Biochemist: How does a small helical binder grip loops where greasy side chains sit among charged ones? That is the problem posed by this site on a pentapeptide repeat-containing protein from Arachidicoccus.

The target is: MSEKIILDQQFEYLSQQSQGWPSEVNEFENCMFSNCNFKEADFSTLKFYECRFENCDLSLAKVEQTIFQQVQFEGCKLSGVLFDSCHPFALEISFADSKLDHSSFYALKMSKANFLNCSLRGVDFTGAQLKDARFTGSDLWEAKFDHTLLQKADFSGAIHYQINPEQNQIKGAVFSRDGLEGLLSIYQIKIVS

The starting minibinder is: MTEEEKRENAILELKIMLQYLARQIKRGGKIDFKSIIEEIEFYVKILEFLGEDLKELIEEVEK

Here is the predicted structure of the unmutated complex.
């Protein structure tokens, strides 16, 4: 079986329909994907090492058994991507300025992951291991935190989160003063300023 | 956005919301059906205005 590896390349303005997409490649190392249309792309079993995605649309991309090691997404749309299906080997991904609405990180081990200035509306973090993760500047409207490990996680600048402290591990986590009511929502109290 | 791009985007967003709803049901717990259904209805109305036949999408979900 040929294992085609692409090293140190830049791919711009491609889609899965593009003639320039390497159909026989199963591994990308130190590659950059810019302004690509990967809506509903099938990345199953592909391997990405030290790759960057910038300004790409990966909405509903399939990532079953995909290896992501040291991968960064910036300015991307990743709505509806089920990251819980990716390969757990050395999983390391981070996001900046990206829209991940209704995606899933169910039960993933992603300590120290960054979700910087992201839209995370309706994202499922149930059971995820997110110790030392950063959610700085992100919108967490209806994001689900249930049995989530959030020790030392940084929520400064984040908004709309609701995190039940009785069901999540938040020791050492950072919250801005104006976001503290998100830790009390289960009690349905009235808070005045 | 062209009419074709609006149609394609609405289909994509509807698929996202239907997948999301299905996963919320399977995992249980608190489900905000009103919010989810309103968003589904929004994209359904766009597609109906554009003349899209939703029968195939409905059959996909029913499986």
């Amino acid at each position: 079986m040929s294992e085609k590896i692409i090293l140190d390349q830049q791919f711009e303005y491609l889609s899965q329909q593009s003639q320039g997409w390497p159909s026989e490649v199963n591994e990308f190392e130190n590659c950059m994907f810019s302004n690509c249309n990967f809506k509903e792309a099938d990345f199953s079993t592909l391997k990405f090492y030290e790759c960057r995605f910038e300004n790409c649309d990966l909405s509903l991309a399939k990532v079953e058994q995909t290896i992501f090691q040291q991968v960064q997404f910036e300015g991307c749309k990743l709505s509806g991507v089920l990251f819980d299906s990716c390969h757990p080997f050395a999983l390391e991904i981070s996001f900046a300025d990206s829209k991940l609405d209704h995606s899933s990180f169910y039960a993933l081990k992603m300590s120290k992951a960054n979700f910087l200035n992201c839209s995370l509306r309706g994202v499922d973090f149930t059971g995820a291991q997110l110790k030392d993760a950063r959610f700085t500047g992100s919108d967490l409207w209806e994001a689900k935190f249930d049995h989530t490990l959030l020790q030392k996680a940084d929520f400064s600048g984040a908004i709309h989160y609701q995190i039940n402290p009785e069901q999540n591990q938040i020791k050492g986590a950072v919250f801005s003063r104006d976001g503290l009511e998100g830790l009390l929502s289960i009690y349905q109290i009235k808070i005045v300023s | 956005m062209t009419e074709e791009e609006k149609r394609e985007n609405a289909i994509l967003e509807l698929k996202i919301m239907l997948q999301y709803l299905a996963r919320q049901i399977k995992r249980g717990g608190k489900i905000d059906f009103k919010s989810i259904i309103e968003e589904i209805e929004f994209y359904v109305k766009i597609l109906e205005f554009l003349g899209e036949d939703l029968k195939e999408l409905i059959e996909e979900v029913e499986k």

Structural biologist: It has to cover nonpolar surface without stranding polar groups away from water. Every structure and binding effect we discuss is computed, not measured.

Biochemist: What happens with Leu12 to Arg and Arg23 to Trp, in the binder's first helix?

Structural biologist: A large predicted loss, so the start remains the incumbent. Leu12 lies against target Lys39, Glu40, Ser59 and Leu60, while Arg23 touches target Leu82, pairs with Asp84 and hydrogen-bonds to Ser104. The variant cannot be placed reliably, so its contacts offer no explanation.

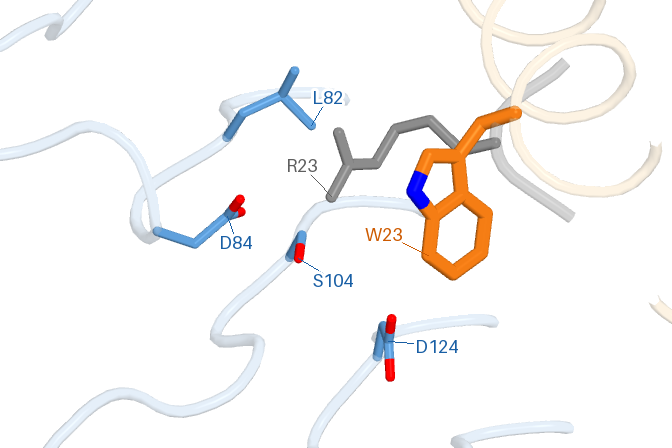
Arg23 to Trp, overlaid on the earlier pose near target Leu82, Asp84, Ser104 and Asp124, with the old side chain gray, the new orange and target residues blue. The close-ups each come from a single predicted structure, whose polar contacts are dashed; the text goes by what most predictions agree on, which may be fewer bonds.

Biochemist: And Leu12 to Ile, with Phe42 to His in the second helix?

Structural biologist: That comes out ahead in the prediction and becomes the incumbent. Ile12 keeps target Lys39, Glu40 and Leu60 but leaves Ser59; neither residue at 42 holds a contact. Binder Glu8 now pairs with target Lys39, binder Ile16 reaches target Gly80, and binder Glu60 approaches the like-charged target Glu40. Isoleucine's branching may fit better, but either mutation could be responsible.

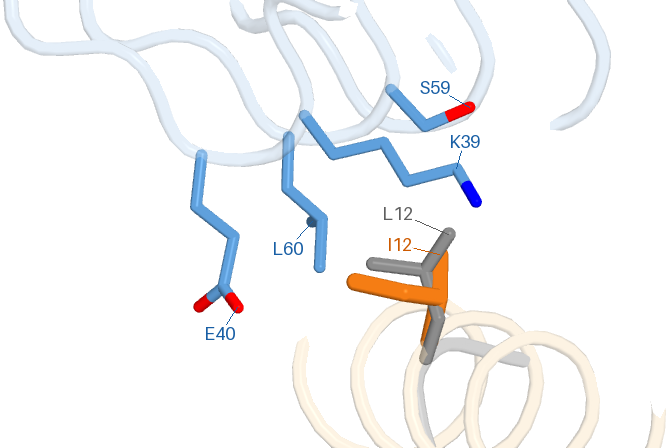
Leu12 to Ile beside target Lys39, Glu40, Ser59 and Leu60.

Biochemist: What about Ile16 to Val in the first helix, with Glu60 to Gln in the third?

Structural biologist: The predicted effect is neutral, and neither is kept. Valine, like isoleucine, rests on target Leu60, Ser79, Gly80 and His102. Gln60 removes the negative charge near target Glu40, binder Glu13 pairs with target Lys99, and binder Ser35 hydrogen-bonds to target Glu142, all without evident net benefit.

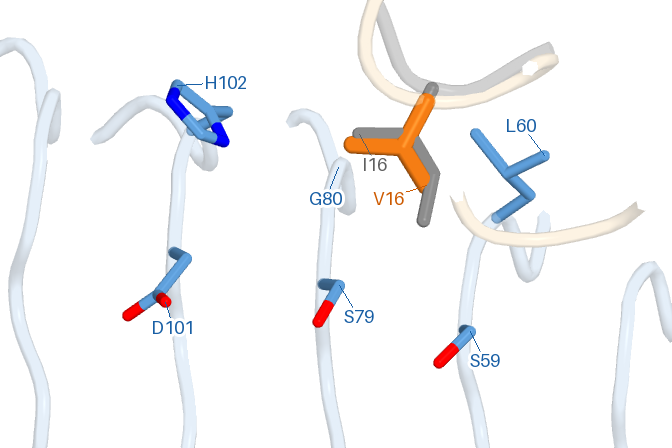
Ile16 to Val among target Leu60, Ser79, Gly80 and His102.

Biochemist: Suppose we take Glu13 to Lys and Arg23 to Gly in the first helix, and Asp32 to Gly in the following loop?

Structural biologist: The variant underperforms in silico and is dropped. Position 13 trades a salt bridge with target Lys77 for a like-charge approach to target Lys99, and Gly23 loses the arginine's contacts. Those costs, or glycine's weak helix propensity, may outweigh removing Asp32's charge from beside target Glu142.

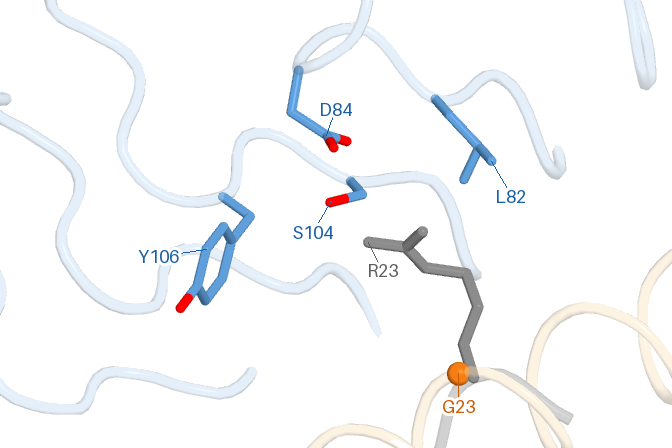
Arg23 to Gly opposite target Leu82, Asp84, Ser104 and Tyr106.

Biochemist: And Ile16 to Val alone?

Structural biologist: Essentially no predicted change, so isoleucine stays. Valine reaches the same target residues, suggesting that the extra carbon is dispensable.

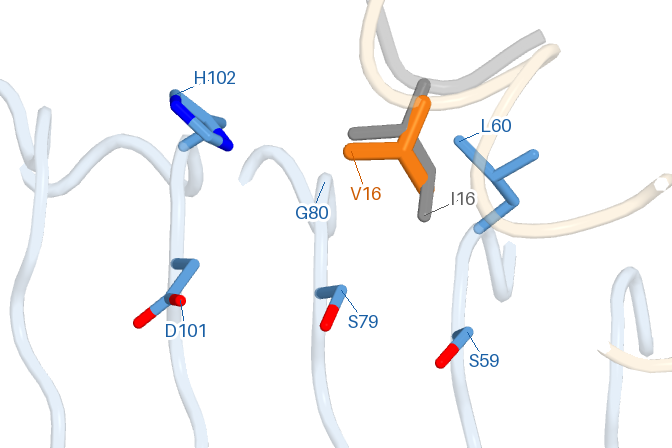
Ile16 to Val facing target Leu60, Ser79, Gly80 and His102.

Biochemist: What does Arg23 to Tyr do?

Structural biologist: It brings a predicted gain and is carried forward. Tyrosine gives up the salt bridge to target Asp84, but lies against target Leu82, Ser104 and Asp124, hydrogen-bonding to the serine and the aspartate. A rigid ring tipped with a hydroxyl probably suits this partly greasy, partly polar patch better than flexible arginine.

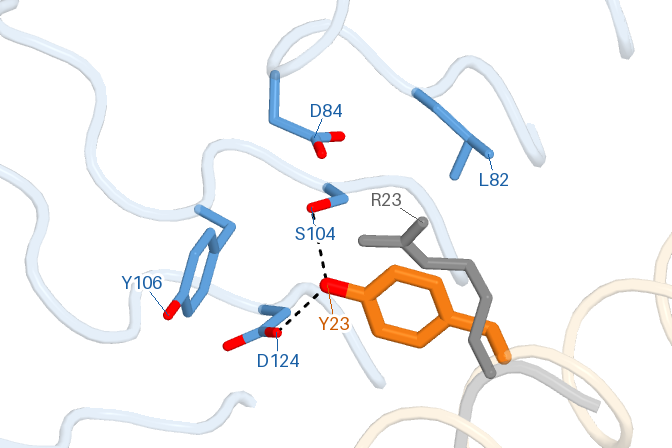
Arg23 to Tyr with target Leu82, Asp84, Ser104 and Asp124.

Biochemist: How about Ser35 to Arg, in the second helix?

Structural biologist: It comes out level in the prediction, so the incumbent stands. Serine only grazes target Glu142, whereas arginine pairs with it and leans on target Trp141. The contacts don't explain why that brings no advantage.

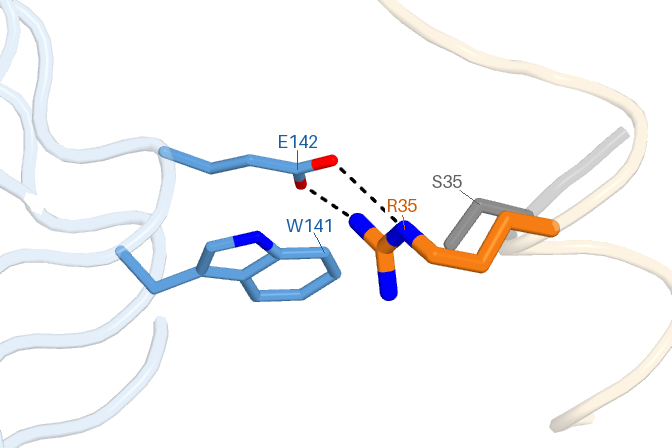
Ser35 to Arg near target Trp141 and Glu142.

Biochemist: Back in the first helix, Lys15 to Leu with Tyr20 to Asp?

Structural biologist: The predicted effect is negative, and both are discarded. Leu15 still touches target Leu60 but loses lysine's salt bridge to target Glu40. Tyr20 covers target His102 and Gly122; aspartate touches and hydrogen-bonds to the histidine but leaves the glycine. Losing either the charge pair or the ring could account for it.

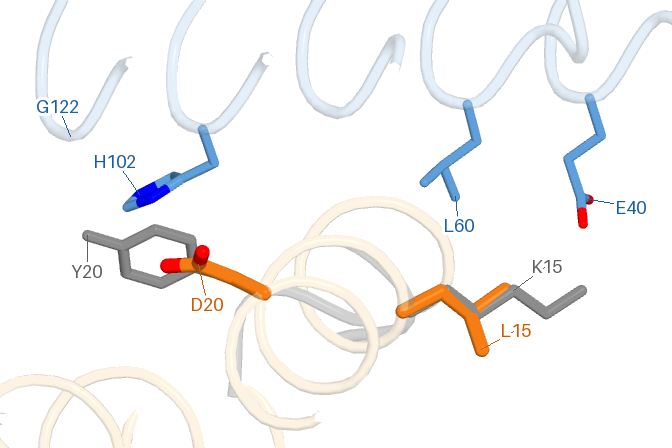
Lys15 to Leu and Tyr20 to Asp, with target Glu40, Leu60, His102 and Gly122.

Biochemist: What of Asn9 to Tyr and Tyr23 to Arg in the first helix, plus Ile36 to Leu in the second?

Structural biologist: That falls far behind the incumbent in the prediction. Position 9 only brushes target Lys77 either way, and position 36 has no lasting contact. Arg23 recovers target Asp84 but loses Asp124. Undoing the tyrosine probably contributes, though the other mutations may add to the cost.

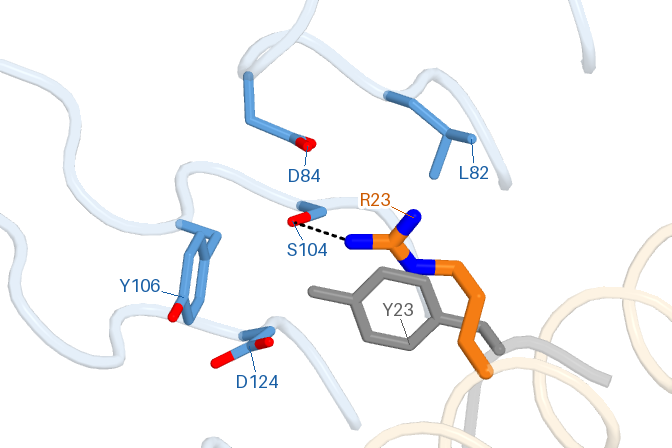
Tyr23 to Arg beside target Leu82, Asp84, Ser104 and Asp124.

Biochemist: And Asn9 to Trp with Ile16 to Leu?

Structural biologist: The predicted loss is large, so neither is adopted. In the incumbent, Asn9 is peripheral while Ile16 nestles against target Leu60, Ser79 and His102. The variant has no trustworthy bound arrangement. Leucine branches farther from the backbone and might fit poorly, but the bulky tryptophan is also a suspect.

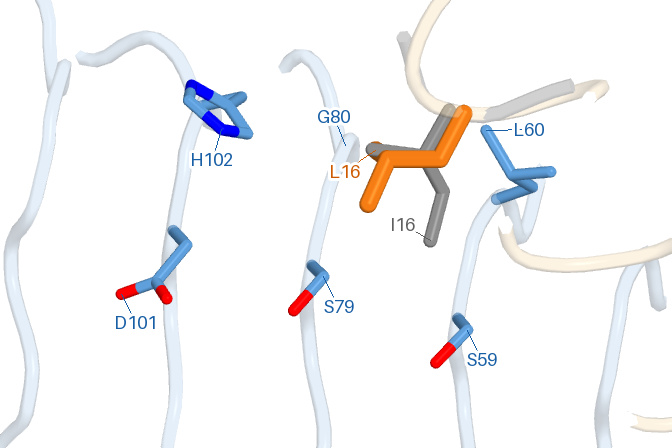
Ile16 to Leu near target Leu60, Ser79 and His102.

Biochemist: What if Ile16 to Leu comes with Tyr23 to Asn?

Structural biologist: It underperforms badly in silico, and the incumbent stays. Again the binder's placement is uncertain. Asparagine probably cannot span target Leu82, Ser104 and Asp124 as tyrosine does. Suspicion of Leu16 grows, although neither variant isolates it.

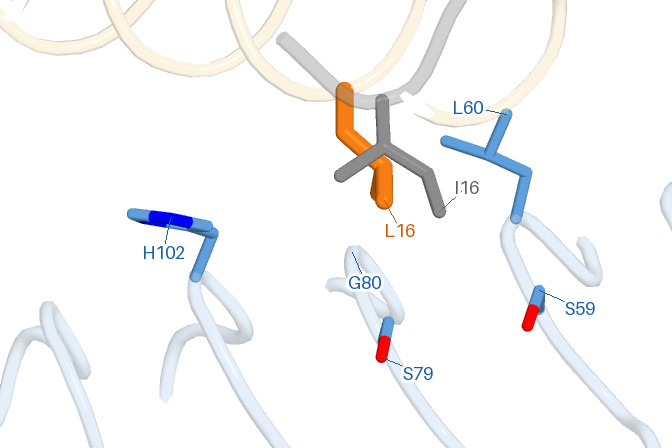
Ile16 to Leu with target Ser59, Leu60, Ser79, Gly80 and His102.

Biochemist: How do Lys6 to Ile and Gln24 to His, in the first helix, fare with Ser35 to Arg?

Structural biologist: The predicted effect is positive, making this the incumbent. Position 6 stays clear of the target, His24 makes a glancing contact with target Asp124 where glutamine held none, and position 35 moves from skimming target Glu142 to resting on Trp141. Binder Glu13 loses its bridge to target Lys77. Arg35 alone is neutral, so the other mutations or the combination presumably matter, but the contacts don't show how.

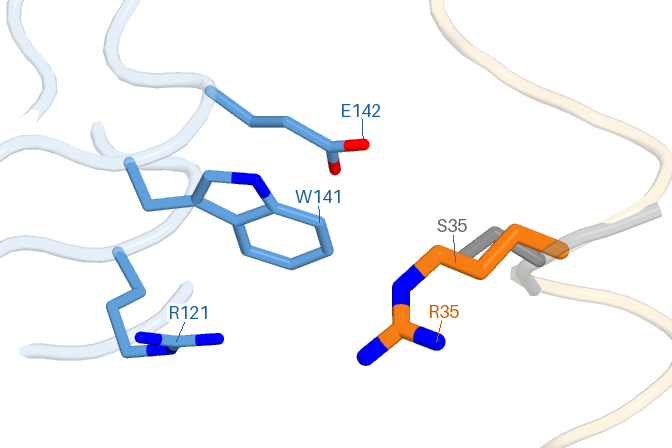
Ser35 to Arg among target Arg121, Trp141 and Glu142.

Biochemist: And Met17 to Leu, in the first helix?

Structural biologist: The prediction hardly moves, and methionine stays. It sits against target His102, which leucine scarcely reaches, so that contact seems to contribute little.

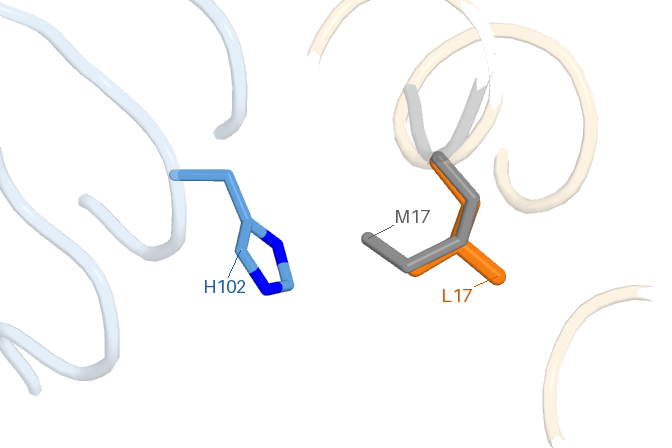
Met17 to Leu beside target His102.

Biochemist: On the same helix, Lys15 to Glu with Arg27 to Phe?

Structural biologist: A steep predicted loss, so neither is retained. Lys15 pairs with target Glu40, and Arg27 pairs with target Asp84 while touching Tyr106. No dependable model of this variant's complex emerges, but removing positive charges and setting an acid opposite Glu40 would plausibly hurt.

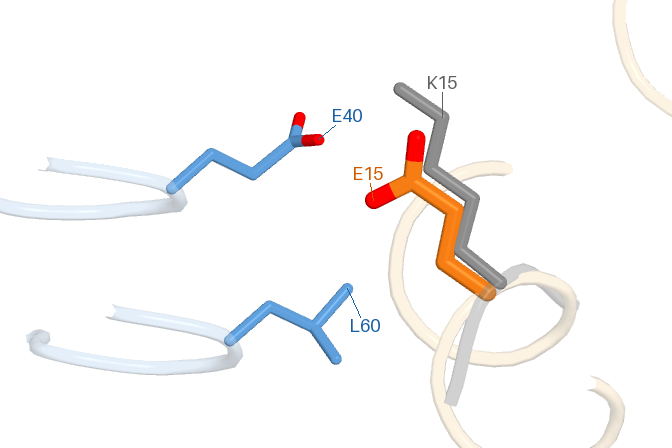
Lys15 to Glu, overlaid on the earlier pose near target Glu40 and Leu60.

Biochemist: What about Asn9 to Tyr with Ile16 to Val?

Structural biologist: A tie in silico, leaving the incumbent in place. Neither residue at 9 holds on to the target, and valine preserves the contacts with target Leu60, Ser79 and His102.

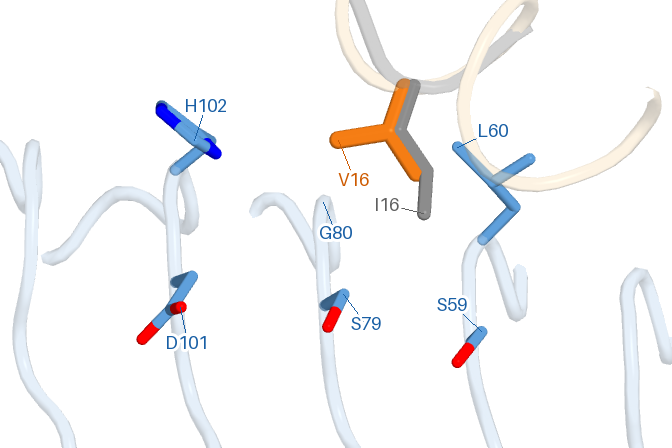
Ile16 to Val against target Leu60, Ser79 and His102.

Biochemist: Which design is best overall?

Structural biologist: The one carrying Lys6 to Ile, Leu12 to Ile, Arg23 to Tyr, Gln24 to His, Ser35 to Arg and Phe42 to His. It comes out far ahead of the start in the prediction, with a confidently modelled interface.

Its sequence is: MTEEEIRENAIIELKIMLQYLAYHIKRGGKIDFKRIIEEIEHYVKILEFLGEDLKELIEEVEK

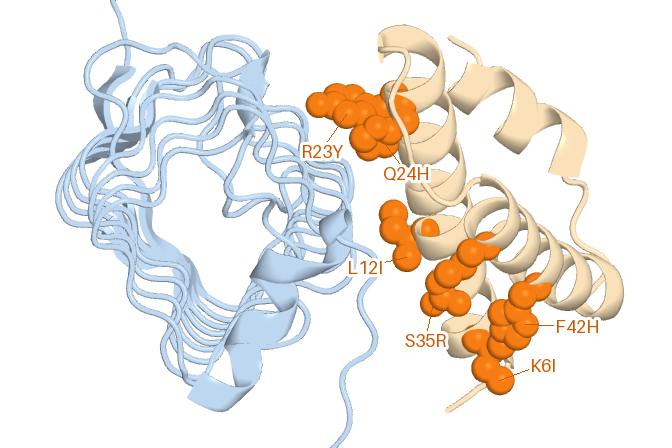
The final complex, with the target pale blue, the binder pale orange and side chains that differ from the start as orange spheres.

Biochemist: So what does this target want from a binder?

Structural biologist: The predictions favor an interface carried by the first helix. Binder Ile12 and either isoleucine or valine at 16 cover target Leu60. Binder Gln19, never varied, hydrogen-bonds to the backbone of target Gly80, and binder Tyr20 covers target His102 and Gly122. The clearest preference is for tyrosine over arginine at 23, combining nonpolar contact with hydrogen bonds to target Ser104 and Asp124. Positive side chains at 15 and 27 complement target Glu40 and Asp84.

The predictions disfavor variants that remove those charges, shrink the side chain at 20 or 23, put leucine at 16, or combine Arg12 with Trp23, though each warning rests on several mutations made together. Extra salt bridges at the rim do not by themselves bring a predicted gain.